Side-chain changes in a minibinder against a deaminase-reductase domain

The target was a bacterial bifunctional deaminase-reductase C-terminal domain-containing protein from Actinomycetota.

Target sequence: MSTCASLVVGADGSTSKAGSSSGVGSSADRSVFLARRAEFDVIIIGGNTARNEPYARTPVPLVVLSRSDLNPVVENPKSHLWNTTPAQAIARARQEFGPRILIEGGGALLTELLADRLIDEFFLTVTPERGGENIFDWRQVLNHFSHFSESQIDQTLFFHAQN

Starting binder sequence: MKEEEKEKEAEKNFEELLFNPKATRSELIRAFIAFTAAIEKFAKKNPKLQKIYDKFMDAYEKYMEDGMPDEEFKKLAIKLLKEYREIAK

The two are predicted to dock like this:
């Protein structure tokens, strides 16, 4: 049973560039993200992430947390639109889909879950990109955990933080 | 290490795992990621390489998201590696 988070940022903390996370990512990051997703029972994201990122296909069920009654990724047959608190969504997803939960963003959702200590492990990718939008203080993510490890593929850094 | 040397090393490692019946899924994934990361910049400069690169990434996506068996992915990757070598001469 675990609730994990995953986020890619540029070196300056940018979480998007030209409107999406692809502007701050790398192909190494994308390939690692795809492999990671397959190890979980459900993905949870916020409404803004669902609208701005490519969630038309996912390997596991996708939960979109939004106060809107419009599912921005209705073309994804595994998607579910829920209007709950993040904590309630985690509990419900664990019941309905399984014990391994992956939170892929956005920054506001991740910030709330970190503050509430509801994230067990954080997979943080840092690329050399700069000059994007929605700056996220990614070093503070590492400070929420007692331990982290680091690896590198090309110029992309991968951190795995946990207690 | 020069970019060409990094590419050759990653290619060799990936090929070795493709033909190793005892290679784990995790080892294969890591070698694939290293190989495609190493060739990406060359692909951006060569449209024929870009097409092969896109086929590698499509195959990987199906492997990760669509339940393609390990052996099916290996066979497809071996075919694509042969195509890559013909272009990258």
């Amino acid at each position: 049973m675990s609730t994990c988070a995953s986020l890619v940022v540029g070196a300056d903390g940018s979480t998007s560039k030209a409107g999406s996370s692809s502007g701050v990512g790398s192909s190494a990051d994308r390939s690692v993200f795809l492999a990671r997703r397959a190890e979980f029972d459900v993905i949870i994201i916020g409404g803004n992430t669902a609208r701005n990122e490519p969630y038309a296909r996912t390997p596991v069920p996708l939960v979109v947390l939004s106060r809107s009654d419009l599912n921005p990724v209705v073309e994804n047959p595994k998607s579910h639109l829920w209007n709950t608190t993040p904590a309630q969504a985690i509990a419900r997803a664990r019941q309905e889909f399984g014990p391994r939960i992956l939170i892929e963003g956005g920054g506001a959702l991740l910030t709330e879950l970190l503050a509430d200590r509801l994230i067990d492990e954080f997979f943080l990718t840092v690329t050399p990109e700069r000059g994007g939008e929605n700056i996220f203080d990614w070093r503070q993510v590492l400070n929420h955990f007692s331990h982290f490890s680091e690896s590198q593929i090309d110029q992309t850094l991968f951190f795995h933080a946990q207690n | 290490m020069k970019e060409e040397e990094k590419e050759k090393e990653a290619e060799k490692n990936f090929e070795e795992l493709l033909f190793n019946p005892k290679a784990t899924r995790s080892e294969l994934i890591r070698a694939f990621i290293a190989f495609t990361a190493a060739i990406e910049k060359f692909a951006k400069k060569n449209p024929k390489l870009q097409k092969i690169y896109d086929k590698f990434m499509d195959a990987y996506e199906k492997y990760m998201e669509d339940g393609m068996p390990d052996e099916e992915f290996k066979k497809l990757a071996i075919k694509l590696l042969k195509e890559y070598r013909e272009i990258a001469k």

All structures and effects described here were computed by comparing predicted complexes, and none was measured.

The first trial applied Ile33Ala/Glu65Lys/Asp66Asn to the starting binder, the initial baseline. Ile33 had packed against target Ser31, Val32 and Ile153. Glu65 had touched target Leu34 and Pro59 and formed a salt bridge with Arg37, while Asp66 paired with target Arg57. The combination was predicted to be strongly deleterious, and no reliable binding pose emerged. Removing two negative charges beside arginines, and adding a positive one, probably contributed.

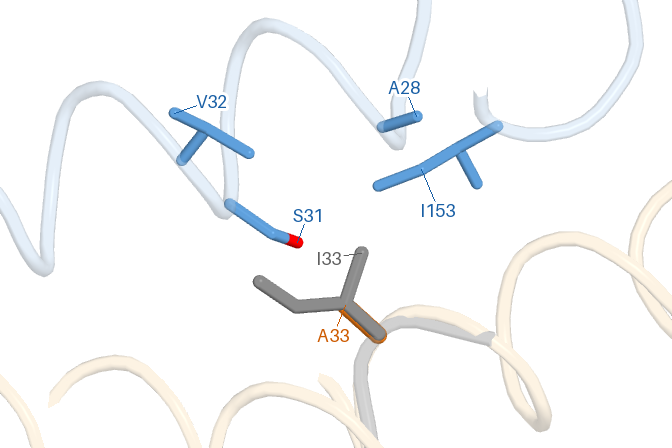
Ile33Ala near target Ser31, Val32 and Ile153, with the old side chain gray, the new one orange and target residues blue. These views use one predicted model apiece and draw its polar contacts as dashes; the text follows the consensus of the predictions, so the two can differ.

Tyr60Leu/Glu61Trp/Glu65Gln altered three residues of the binder's third helix, all touching target Leu34. Tyr60 also hydrogen-bonded to the backbone of target Ser31, and the glutamates paired with target Arg30 and Arg37. A strongly deleterious effect was predicted, with the binder's placement uncertain. None of the replacements could preserve those side-chain bonds in their original form.

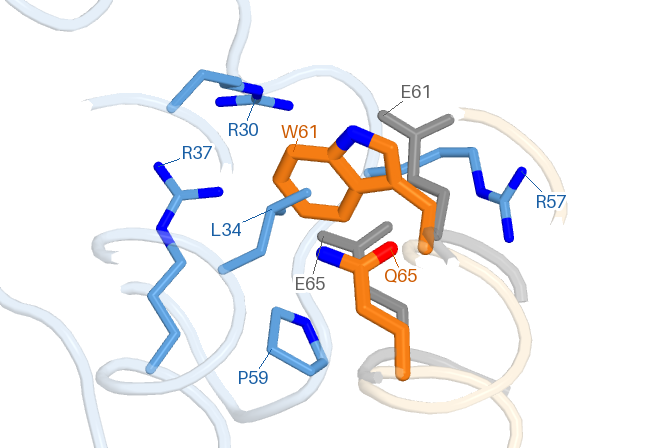
Glu61Trp and Glu65Gln near target Arg30, Leu34 and Arg37.

In Ile33Val/Ala37Gly/Tyr60Met, two residues packed on target Ser31 were replaced along with Ala37, which grazed target Ile153. The prediction was strongly deleterious and gave no dependable complex. Methionine lacks the tyrosine hydroxyl, and glycine may have loosened the binder's second helix.

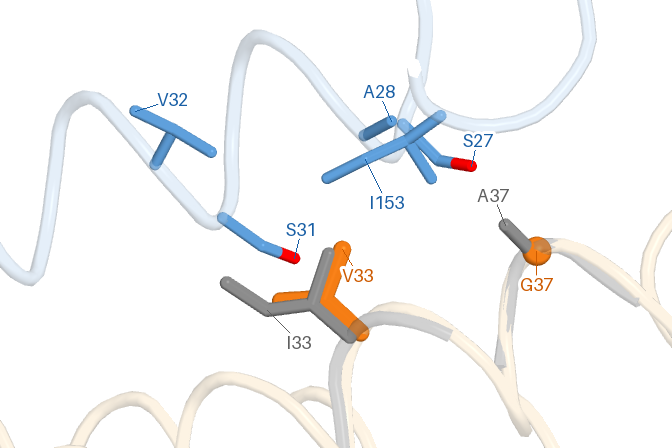
Ile33Val and Ala37Gly near target Ser31, Val32 and Ile153.

Next came Glu40Lys/Lys41Trp/Met64Trp. Glu40 had hydrogen-bonded to target Ser27, Lys41 had brushed target Asp154, and Met64 had rested on target Leu34 and Ala35. This set was predicted to be highly deleterious, leaving the pose unresolved. Lysine cannot accept a hydrogen bond as glutamate does, and tryptophan may have fitted poorly in place of the flexible methionine.

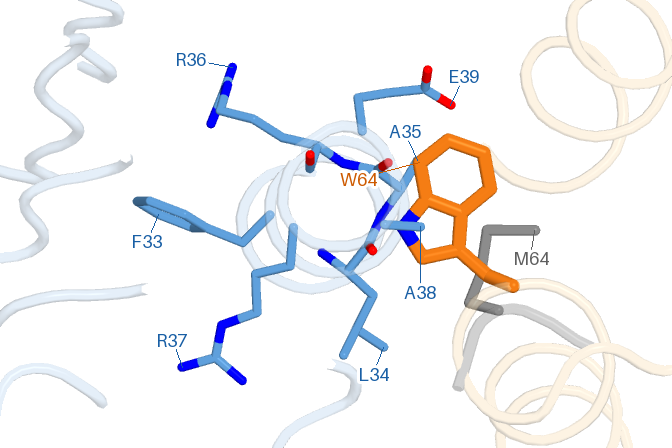
Met64Trp near target Leu34 and Ala35.

Ile29Val/Lys62Asp/Glu65Leu involved Ile29, which barely reached target Ala35, Lys62, which had no steady contact, and Glu65, the partner of target Arg37. The changes were predicted to be beneficial and became the new baseline. Asp62 formed a salt bridge with target Arg57, Leu65 packed on target Leu34 and Arg57, and Val29 remained peripheral. The binder's Glu61 also gained a salt bridge to that arginine, and Asp66 packed against it. This acidic cluster plausibly outweighed the lost bridge to target Arg37, although no change was tested alone.

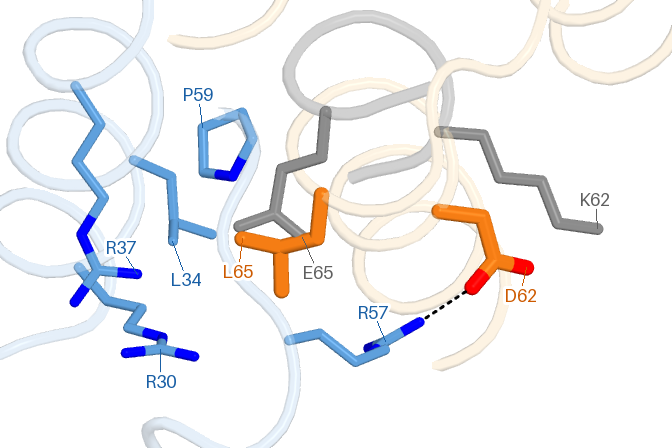
Glu65Leu and Lys62Asp near target Leu34, Arg37 and Arg57.

On this baseline, Lys41 formed a salt bridge with target Asp154, Tyr53 hydrogen-bonded to target Ser27, and Lys89 made no steady contact. Lys41Asn/Tyr53Lys/Lys89Asn was predicted to be neutral and was not kept. Asn41 only brushed the aspartate, but Lys53 maintained the bond to the serine, on which the binder's Met57 now packed. The salt bridge therefore seemed dispensable.

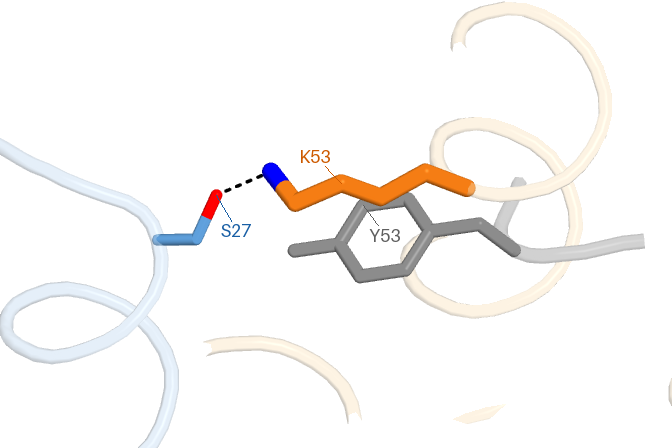
Tyr53Lys beside target Ser27.

Phe19Leu/Ile33Thr/Pro69Ile combined changes at two positions lacking steady target contact with one at Ile33, then packed on target Ser31 and Val32. The predicted effect was strongly deleterious. Thr33 packed on target Ala28 and Ser31, and Tyr53 gained packing on target Ser27. These contacts did not explain the loss, which may have arisen within the binder's own fold.

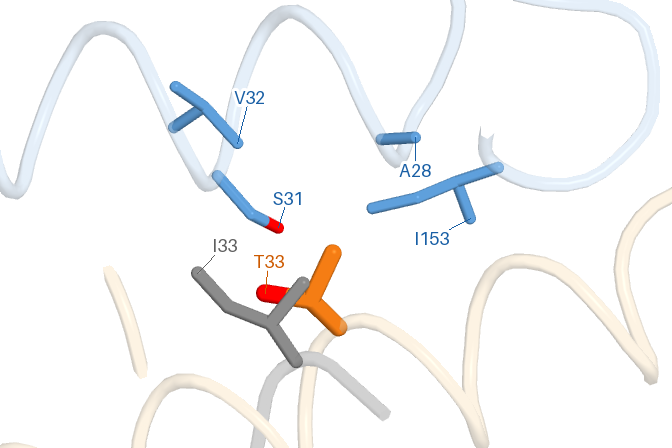
Ile33Thr near target Ala28, Ser31 and Val32.

Tyr60Trp/Glu61Asp/Met64Leu replaced three residues around target Leu34, including the glutamate that bridged target Arg30 and Arg57. It was predicted to be severely deleterious, and no trustworthy pose was found. Each replacement resembled its predecessor chemically, suggesting that reach and shape mattered here as well as charge or hydrophobicity.

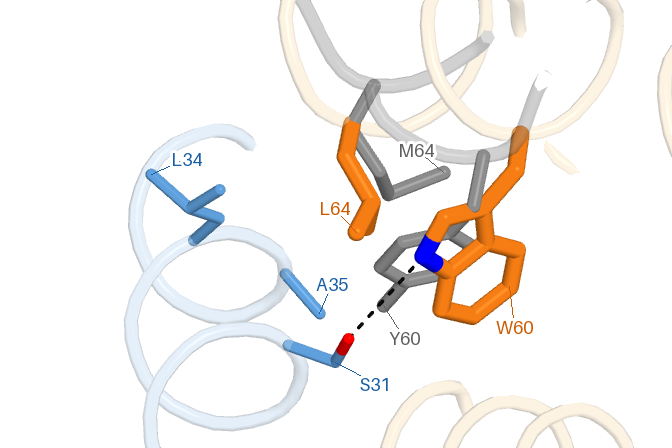
Met64Leu and Tyr60Trp near target Ser31, Leu34 and Ala35.

Glu61Ala/Met64Leu/Leu65Pro also changed three contacts with target Leu34, two of which extended to target Arg57. The model predicted a strongly deleterious effect and could not place the binder with confidence. Alanine cannot form salt bridges, and proline probably distorted the end of the helix.

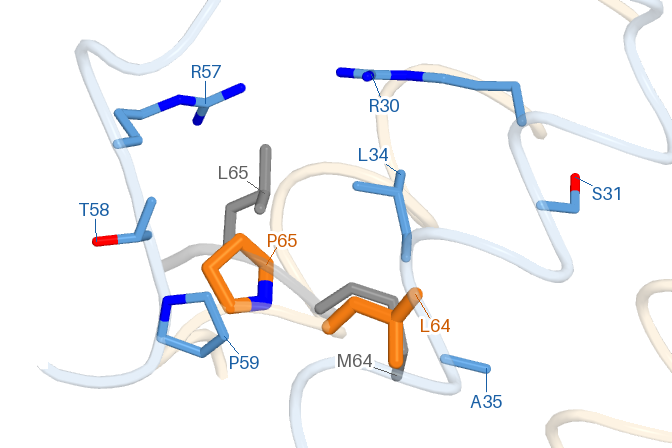
Leu65Pro and Met64Leu near target Leu34, Ala35 and Arg57.

Ile33Thr/Thr36Ile/Lys41Asn lay in the second helix, where Ile33 touched target Ser31 and Val32, Thr36 had no steady contact, and Lys41 paired with target Asp154. Predicted to be beneficial, this variant became the baseline. Thr33 packed on target Ala28 and Ser31 and hydrogen-bonded to the latter. Ile36 packed on target Ser27 and bonded to it through its own backbone, while Asn41 lost contact. Glu40 added packing and a hydrogen bond to that serine's backbone, and Val29 settled on target Ala35. A closer fit around the two serines was the likely reason. Because the other two changes had appeared earlier without a gain, Thr36Ile may have been important, but it was not isolated.

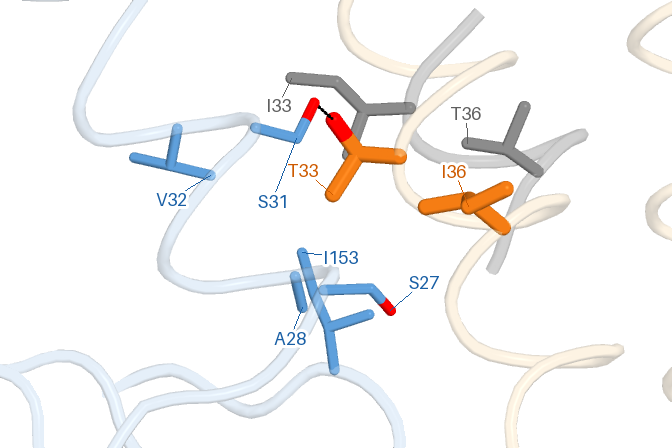
Ile33Thr and Thr36Ile near target Ser27, Ala28 and Ser31.

In Lys6Ala/Met57Asn/Tyr60Lys, the outgoing lysine had grazed target Asp154, the methionine had packed on target Arg30, and the tyrosine had hydrogen-bonded to both the side chain and backbone of target Ser31. The outcome was predicted to be strongly deleterious, with no reliable pose. Packing was probably lost, and Lys60 would have brought positive charge near the target's arginines.

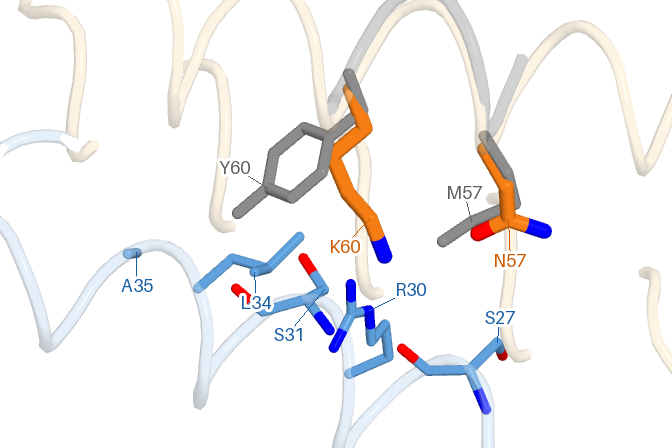
Tyr60Lys and Met57Asn near target Arg30, Ser31 and Leu34.

Thr33Val/Glu40Asp/Tyr60Asn changed three residues hydrogen-bonded to target Ser27 or Ser31. It was predicted to be highly deleterious, and the complex became uncertain. Valine has threonine's shape without its hydroxyl, while aspartate and asparagine may have been too short to reach the serines.

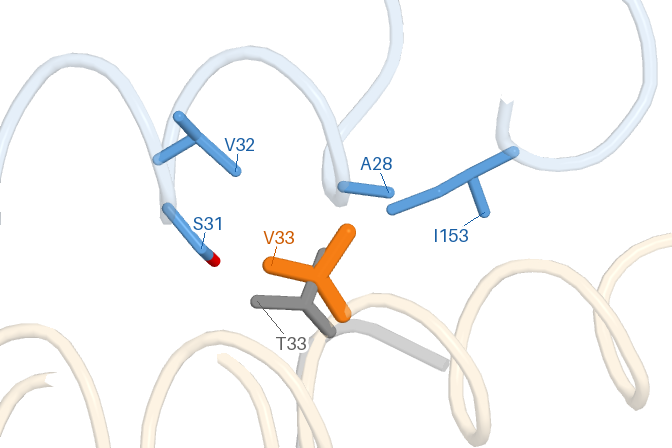
Thr33Val near target Ala28 and Ser31.

Before the changes Ala37Ile/Met64Arg/Leu65Phe, Ala37 lightly touched target Ser27, Ala28, Ile153 and Asp154, and the other two residues covered target Leu34. The set was predicted to be strongly deleterious, yielding no convincing pose. Larger side chains may have crowded the interface, and arginine would have put a charge on a nonpolar patch.

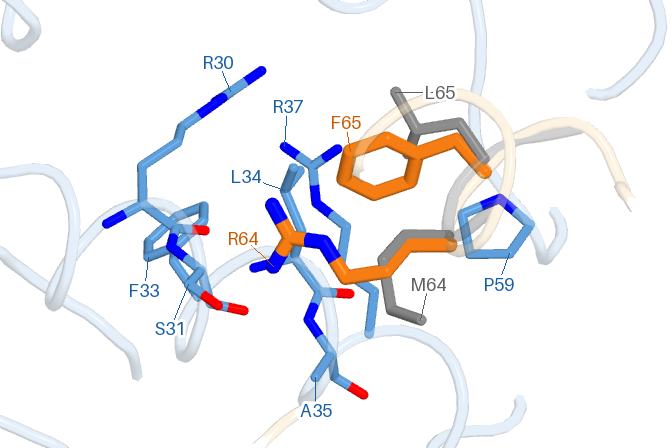
Leu65Phe and Met64Arg near target Leu34, Ala35 and Arg37.

Thr33Tyr/Met64Val/Leu65Ile replaced the threonine bonded to target Ser31 and the same pair over target Leu34. A severely deleterious effect was predicted, and the pose was not recovered. Tyrosine may have been too bulky, and valine and isoleucine, which branch close to the backbone, suit helices less well than the residues they replaced.

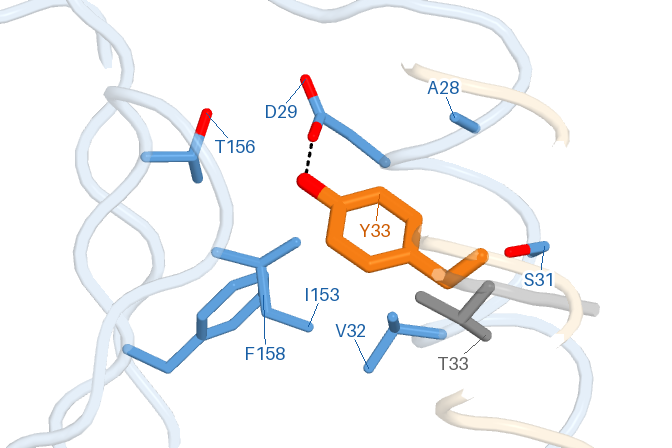
Thr33Tyr near target Ala28, Ser31 and Val32.

Lys6Ile/Tyr60Ser/Leu65Gln involved a marginal contact with target Asp154 and two residues packed on target Leu34. The changes were predicted to be strongly deleterious, with the binder's position left in doubt. Serine kept a hydroxyl but lacked the ring that carried it to target Ser31, and glutamine probably covered the leucine poorly.

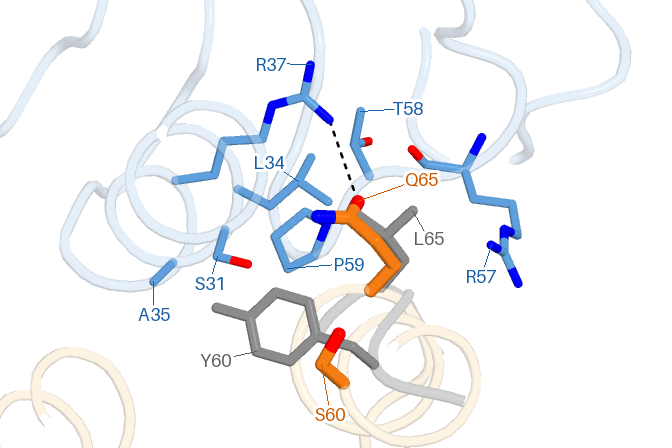
Leu65Gln and Tyr60Ser near target Ser31, Leu34 and Arg57.

For Tyr53Lys/Ala59Val/Asp66Glu, the outgoing tyrosine packed on target Ser27, the alanine had no steady contact, and the aspartate paired with target Arg57. The effect was predicted to be neutral, so the baseline stood. Lys53 hydrogen-bonded to the serine, Glu66 kept the salt bridge, and Val59 stayed out of contact. The binder's Phe32, Ile36 and Glu40 gained packing on target Ser31, Ala28 and Ser26, respectively, while Val29, Thr33 and Ile36 lost some earlier contacts. Gains and losses apparently balanced.

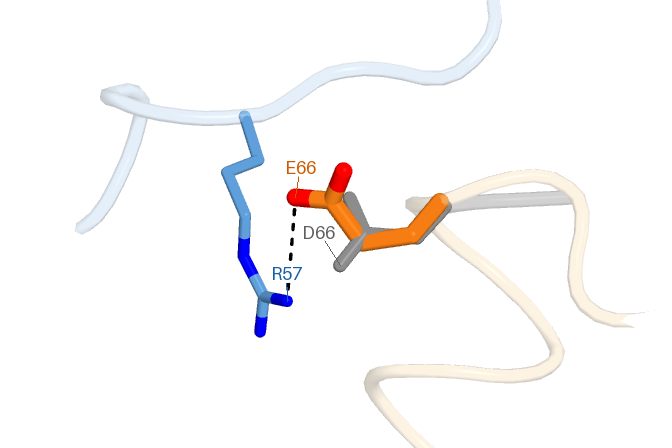
Asp66Glu beside target Arg57.

Thr33Ile/Tyr60Leu/Met64Tyr changed both hydrogen-bond partners of target Ser31 and the methionine on target Leu34 and Ala35. This was predicted to be strongly deleterious and produced no dependable pose. Since the starting design had accommodated Ile33, the changes at positions 60 and 64 were the likelier causes.

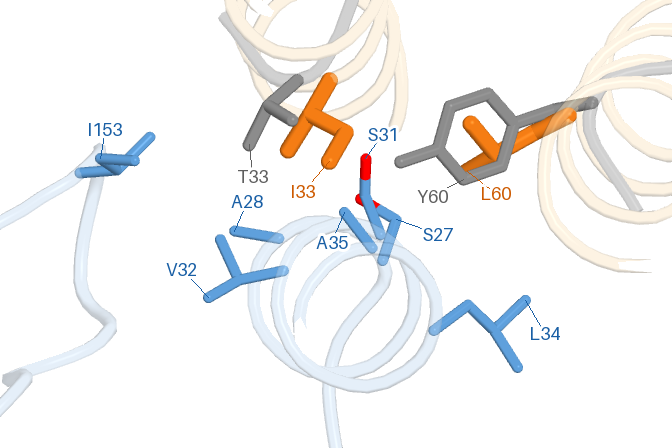
Thr33Ile and Tyr60Leu near target Ala28, Ser31 and Leu34.

The best design carried Ile29Val/Ile33Thr/Thr36Ile/Lys41Asn/Lys62Asp/Glu65Leu. Its interface was modelled with confidence, and together the changes were predicted to be strongly beneficial relative to the start.

Final binder sequence: MKEEEKEKEAEKNFEELLFNPKATRSELVRAFTAFIAAIENFAKKNPKLQKIYDKFMDAYEDYMLDGMPDEEFKKLAIKLLKEYREIAK

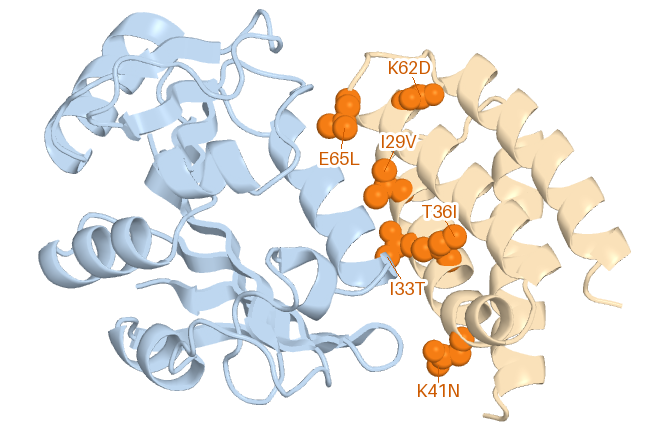
The final complex, with the target pale blue, the binder pale orange and side chains that differ from the start as orange spheres.

The predictions favored a binder fitted closely to the target helix running from Ser27 to Arg37. Target Ser27 and Ser31 were best served by hydrogen bonds from Glu40, Thr33 and Tyr60, with Ile36 packed alongside and Met57 against target Arg30. Target Leu34 and Ala35 called for nonpolar cover from Val29, Tyr60, Met64 and Leu65. Target Arg30 and Arg57 favored acidic partners, with Glu61 reaching both and positions 62 and 66 engaging the latter. Binder position 53 tolerated lysine, position 66 tolerated glutamate, and the salt bridge from position 41 appeared unnecessary.

The predictions argued against replacing Tyr60, Glu61 or Met64, since every variant that did so lost a reliable pose, though always alongside other changes. They also cautioned against positive charge near the target's arginines, extra bulk at binder positions 33 and 37, and proline or glycine in the contacting helices.